The target is interleukin-20 (isoform X2): MESQANDQNIDFRVLRNAGSLQDTEPSDRCCLLRHLLGLYLDRVFRNYQTSDHHTLRKISSLANSFLTIKKDLQLCHTYTTCHCGEEATEKYRQILSHFEQLEPQAAAVKVLGELDILLRWMKETEQG

The starting nanobody, numbered sequentially along the chain: QVQLVESGGGLVQPGGSLRLSCAASRSGGFIYAMGWYRQAPGKERESVASHTPDGSTNYADSVKGRFTISRDNAKNTVYLQMNSLKPEDTAVYYCTTIGLLTREESWGQGTQVTVSS

Computed backbone of the complex, before any changes:
Amino acid sequence: MESQANDQNIDFRVLRNAGSLQDTEPSDRCCLLRHLLGLYLDRVFRNYQTSDHHTLRKISSLANSFLTIKKDLQLCHTYTTCHCGEEATEKYRQILSHFEQLEPQAAAVKVLGELDILLRWMKETEQG
Amino acid sequence: QVQLVESGGGLVQPGGSLRLSCAASRSGGFIYAMGWYRQAPGKERESVASHTPDGSTNYADSVKGRFTISRDNAKNTVYLQMNSLKPEDTAVYYCTTIGLLTREESWGQGTQVTVSS
Repeated sequence: MESQANDQNIDFRVLRNAGSLQDTEPSDRCCLLRHLLGLYLDRVFRNYQTSDHHTLRKISSLANSFLTIKKDLQLCHTYTTCHCGEEATEKYRQILSHFEQLEPQAAAVKVLGELDILLRWMKETEQG
Repeated sequence: QVQLVESGGGLVQPGGSLRLSCAASRSGGFIYAMGWYRQAPGKERESVASHTPDGSTNYADSVKGRFTISRDNAKNTVYLQMNSLKPEDTAVYYCTTIGLLTREESWGQGTQVTVSS
């Protein structure tokens, strides 16, 4: 996002480094992913405010894609086991705790700026 | 990097049967759709059968009633039961998948099916 000049805490990360996400057991990755998609849909995209019309269109498109993936995870439950074990639940709780330390708009800006971390993890998770 | 391994192809007489198998490995279990395409010599690839996330199946008109697609989610494996085979079913059969998270399409190397007297 071009207009993230106010992200003053470059060392403060809501999504942890890639190693932390990659340490999640495969069956727990589905659960953690469902939670993270929910965080983006319910809190990040909703709270992100900008006057840039182009950016708003990109966010709307991304939100539609995330909604589709989240629905498909639900539909594919009979194909892919989506366990919410204690480790996945605790990892999400920690992510949410970091998110809630910021005001809603600032949190949305920060987490949207970390989108590449999520997308890379999704690709790696799908590819084994 | 999803890897697709097809098996079960071969030579069979008209009216015979074959069962193709395709196992997906290194997928992490996030597979949206699985299916089969075929390509006969000198022809374009065509969709044969597919298995969608809601459990429904789709078939090309030329194979309806003769071919059955099924899926074993525990093994990430899709099957194509081919009955009443005809010479026009002769082709290389390719397993395909669409990734749940990325929507990327993956293809196997293909397995030859030859229907000949």

All structures and binding effects here are computed predictions; none come from measurements.

## Variant 1

Assume the binder gains S to L at position 27 (CDR1) and G to A at position 99 (CDR3). Is binding predicted to drop?

Result: Yes, sharply. S27 only grazes target T125 through G128, and G99 grazes target E126. The variant has no reliable pose, perhaps because one of these sites lacks room for the larger side chain.

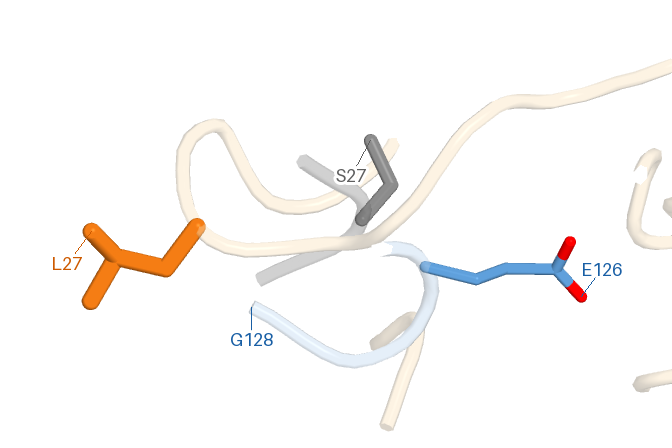
S to L at position 27, overlaid on the earlier pose, with the old side chain gray, the new one orange and target E126 and G128 blue. These views use one predicted model apiece and draw its polar contacts as dashes; a bond that most other predictions lack is treated as absent in the text.

## Variant 2

Do F to L at position 30 (CDR1) and T to S at position 102 (CDR3) impair predicted binding?

Result: Yes, it is impaired. L30 keeps the contacts of F30 with target C30, L73, T125 and E126, adding a backbone hydrogen bond to E126. S102 still hydrogen-bonds to E126 but, lacking threonine's methyl group, no longer packs against it or target K123. The pose shifts: binder L101 reaches target I69, and binder Q1 loses its bond to target Q127. Reduced packing may explain the decline.

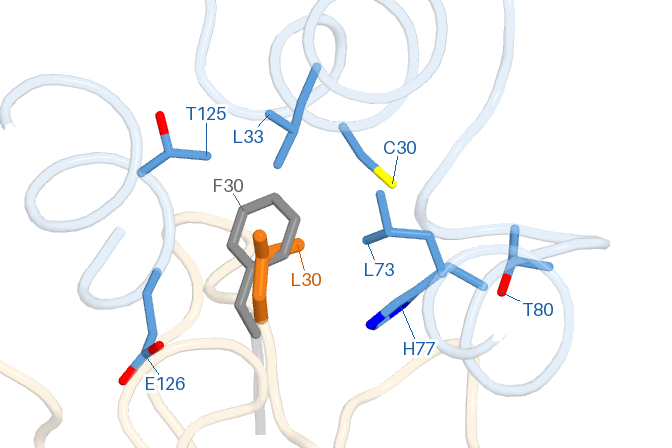
F to L at position 30, with target C30, L73, T125 and E126.

## Variant 3

True or false: R to Y at position 26 (CDR1), with T to S at position 102, would boost predicted affinity.

Result: False; predicted affinity falls steeply. R26 has a backbone hydrogen bond to target G128, while T102 engages target K123 and E126. The variant cannot be placed with confidence. Both variants carrying S102 fare poorly, though neither isolates it.

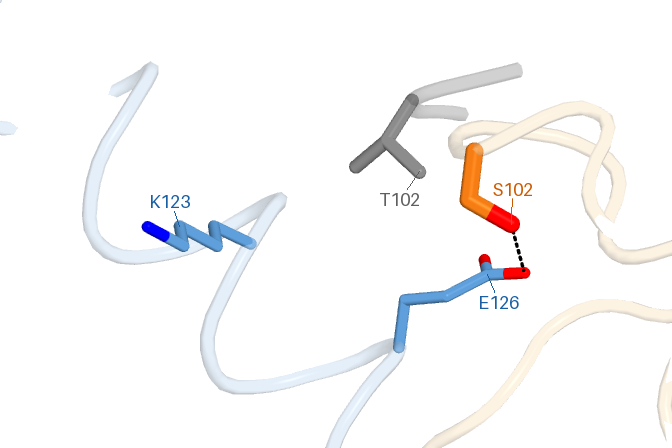
T to S at position 102, with target K123 and E126.

## Variant 4

If L to M at position 101 and T to I at position 102, both in CDR3, were the only differences from the running best, would predicted binding remain the same?

Result: No, it would decrease greatly. L101 rests against target L33, M122 and E126. Methionine is also hydrophobic but more flexible, and isoleucine lacks the hydroxyl through which T102 bonds to E126. Either change could explain why no dependable pose emerges.

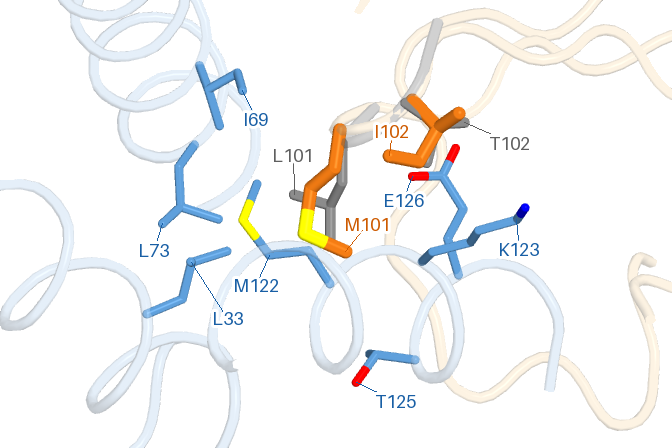
L to M at position 101 and T to I at position 102, with target L33, M122, K123 and E126.

## Variant 5

Assume P to V at position 53 (CDR2) and G to R at position 99 are introduced. Is binding predicted to drop?

Result: Yes, it is predicted to drop. V53 keeps proline's contact with target C76 and adds L75, but loses a backbone hydrogen bond to target Y79. R99 presses against target E126, while binder F30 and T102 stop packing there and T102 also leaves target K123. The long arginine may crowd out its neighbors.

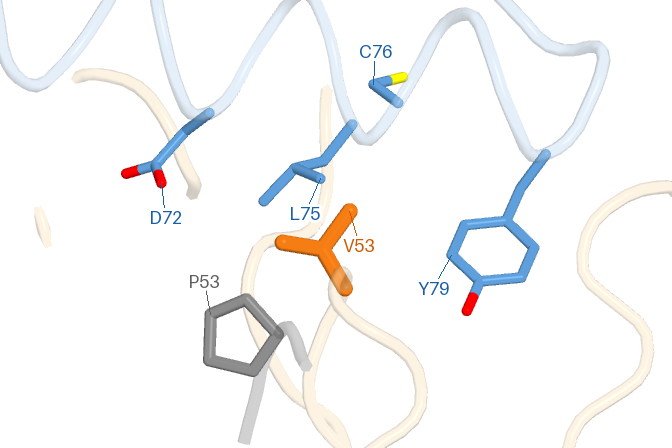
P to V at position 53, with target D72, L75, C76 and Y79.

## Variant 6

Do L to K at position 101 and E to T at position 104, both in CDR3, impair predicted binding?

Result: Yes, severely. E104 only brushes target K123 and Q127, whereas L101 lies against hydrophobic target L33 and M122. The modelled pose becomes uncertain, plausibly because a charged lysine suits that patch poorly.

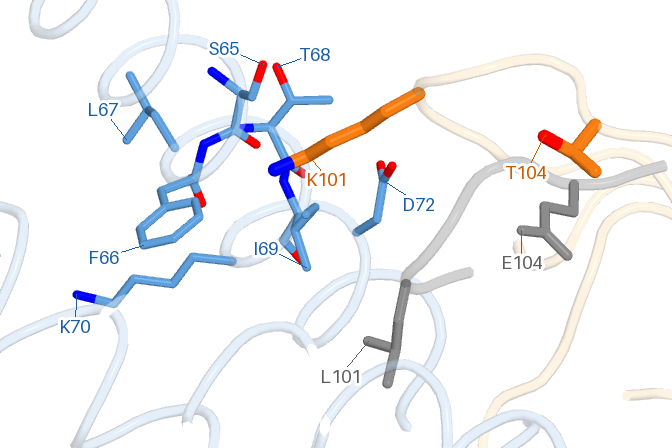
L to K at position 101 and E to T at position 104, overlaid on the earlier pose, with target S65 through K70 and D72.

## Variant 7

True or false: G to Y at position 29 (CDR1), with D to N at position 54 (CDR2), would boost predicted affinity.

Result: False; predicted affinity goes down. G29 skims target T80 and D54 skims target Y79, and neither replacement makes a lasting contact. Such faint contacts do little to explain the outcome.

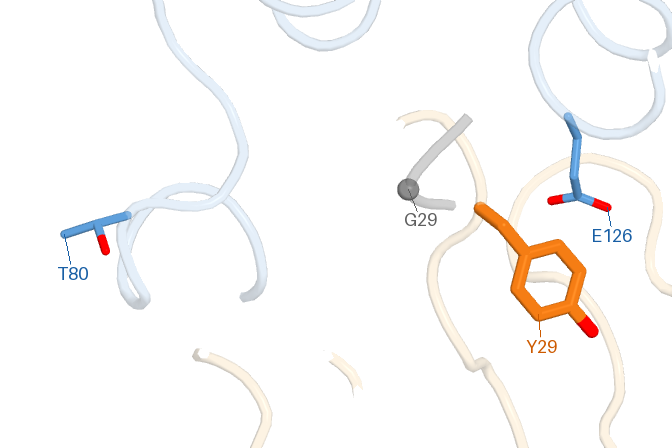
G to Y at position 29, with target T80 and E126.

## Variant 8

If R to H at position 26 and F to Y at position 30 were the only differences from the running best, would predicted binding remain the same?

Result: No, it would increase. H26 gives up the backbone bond to target G128 and only grazes the chain's end. Y30 keeps an aromatic ring against target L73, T125 and E126 but loses target C30. These contacts do not explain the gain. Both mutations carry forward into the new running best.

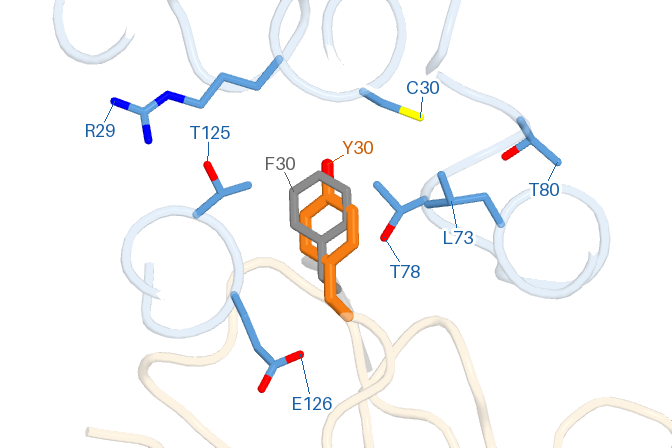
F to Y at position 30, with target C30, L73, T125 and E126.

## Variant 9

Assume G to R at position 28 and Y to Q at position 30, both in CDR1, are introduced. Is binding predicted to drop?

Result: Yes, by a wide margin. G28 lies lightly against target T125, E126 and G128, where arginine may not fit. Glutamine removes the ring that covers target L73. No convincing pose remains.

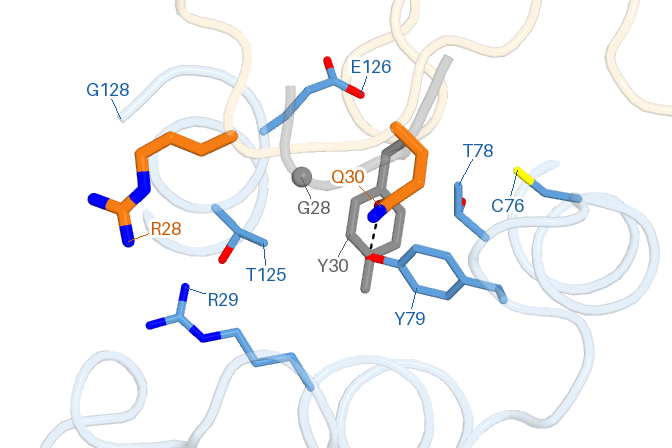
G to R at position 28 and Y to Q at position 30, with target T125, E126 and G128.

## Variant 10

Do G to H at position 28 and L to W at position 100 (CDR3) impair predicted binding?

Result: Yes, heavily. L100 nestles against target D72, L73 and C76, with its backbone bonded to target E126. Both mutations add rings close to the target, so crowding may be why the variant finds no clear pose.

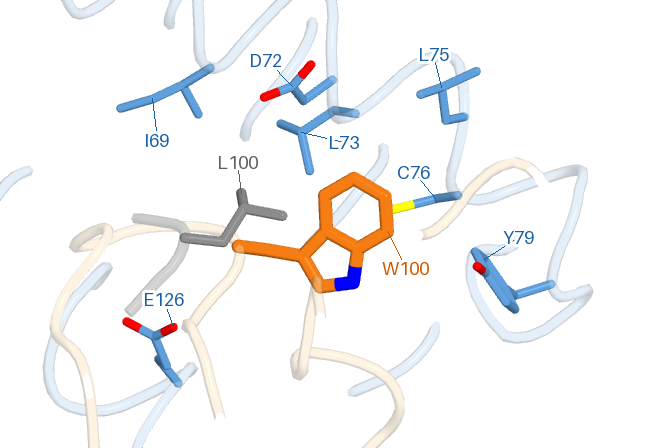
L to W at position 100, with target D72, L73, C76 and E126.

## Variant 11

True or false: G to D at position 29, with L to F at position 100, would boost predicted affinity.

Result: False; predicted affinity plunges, and the pose is unreliable. G29 has no lasting target contact here, but glycine may allow a bend the loop needs. Phenylalanine, though hydrophobic, may be too broad for leucine's place against target L73 and C76.

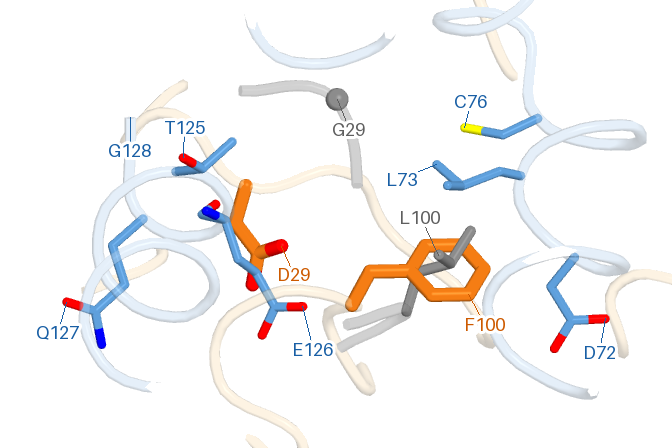
G to D at position 29 and L to F at position 100, overlaid on the earlier pose, with target D72, L73, C76 and E126.

## Variant 12

If S to T at position 27 and P to V at position 53 were the only differences from the running best, would predicted binding remain the same?

Result: No, it would increase greatly. Where S27 makes only glancing contact, T27 hydrogen-bonds to the backbone of target E126. P53 has no steady contact in the running best, but V53 packs against target D72 and L75. Binder G28 also gains a backbone bond to target T78, and framework A74 meets target H77.

Both mutations carry forward. V53 also appears in variant 5, which suggests that R99 is the problem there or that valine needs this altered CDR1.

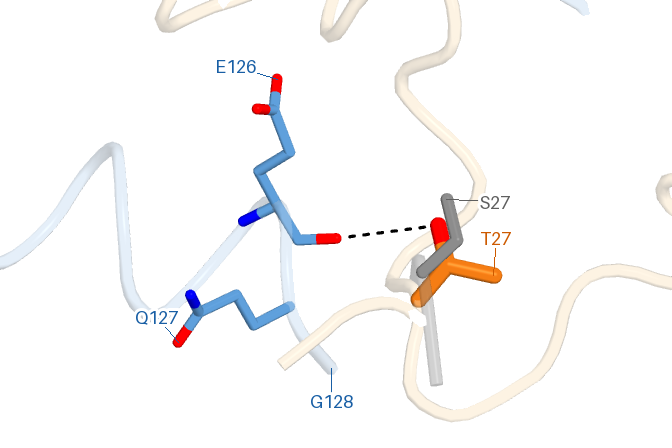
S to T at position 27, with target E126, Q127 and G128.

## Variant 13

Assume L to F at position 100 and R to Y at position 103 (CDR3) are introduced. Is binding predicted to drop?

Result: Yes, dramatically, leaving no trustworthy pose. R103 forms a salt bridge with target D72 that neutral tyrosine cannot replace. F100 may also fit poorly against target L73 and C76.

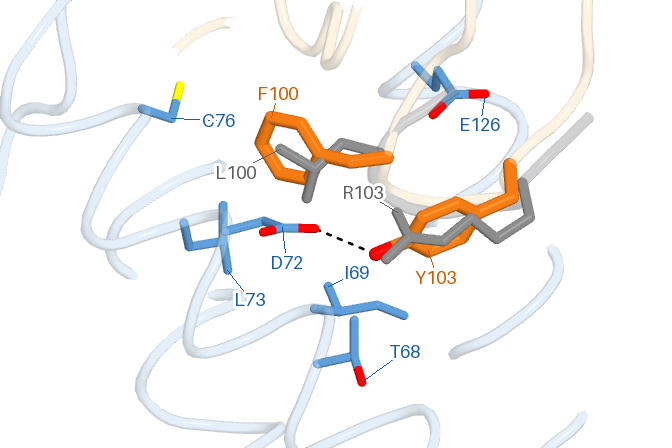
L to F at position 100 and R to Y at position 103, with target D72, L73 and C76.

## Variant 14

Do G to E at position 29 and L to Q at position 100 impair predicted binding?

Result: Yes, badly, and the pose is unresolved. The G29 backbone now bonds to target T78, an arrangement a side chain might disturb. Glutamine is near leucine in size but polar, probably a poor match for target L73 and C76.

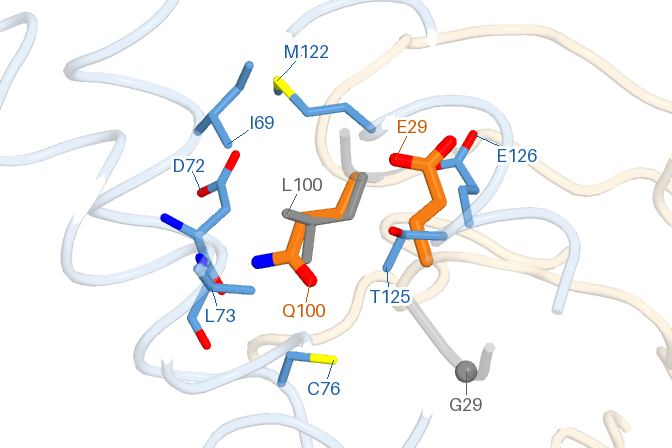
G to E at position 29 and L to Q at position 100, overlaid on the earlier pose, with target D72, L73, C76 and E126.

## Variant 15

True or false: G to S at position 28, with L to I at position 101, would boost predicted affinity.

Result: False; predicted affinity falls sharply. S28 bonds to the backbones of target T125 and E126 but loses glycine's bond to target T78. I101 retains target L33, M122 and E126 but loses T125. Binder T27 also loses its bond to E126, and binder A74 leaves target H77. Even a small side chain at 28 may rearrange CDR1.

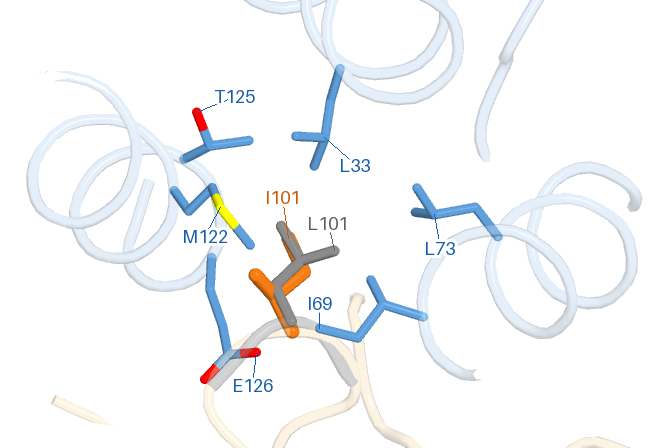
L to I at position 101, with target L33, M122, T125 and E126.

## What the target wants

Variant 12 is the best overall, with a confidently modelled interface and far better predicted binding than the start. It carries H26, T27, Y30 and V53: QVQLVESGGGLVQPGGSLRLSCAASHTGGYIYAMGWYRQAPGKERESVASHTVDGSTNYADSVKGRFTISRDNAKNTVYLQMNSLKPEDTAVYYCTTIGLLTREESWGQGTQVTVSS

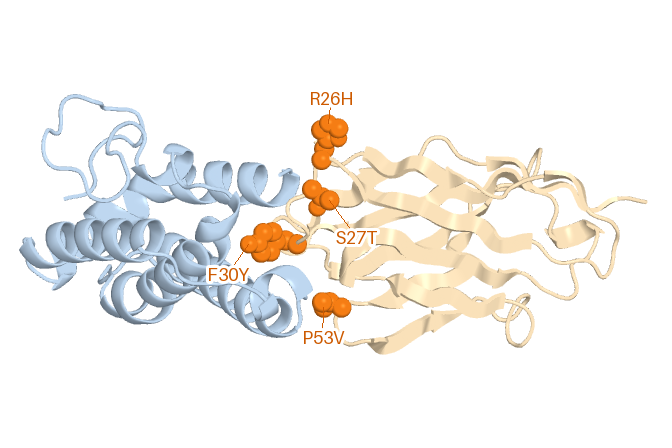
The final complex, with the target pale blue, the binder pale orange and side chains that differ from the start as orange spheres.

Mutations come in pairs, so individual preferences are inferences. The predictions favor a binder that surrounds target E126 with hydrogen bonds, from the hydroxyls of T27 and T102 and the backbones of G28 and residues 100 through 102.

They also favor well-fitted packing: binder L100 against target L73 and C76, L101 against target L33 and M122, aromatic Y30 against target L73 and T125, and V53 against target D72 and L75. Binder Y32 adds contact with target D72, and framework N73 and A74 with target H77. Charged binder R103 and E104 pair with target D72 and K123, respectively.

The predictions argue against replacing the binder's glycines at 28, 29 and 99, swapping either CDR3 leucine even for another hydrophobic residue, or giving up the ring at 30, the threonine at 102 or the positive charge at 103.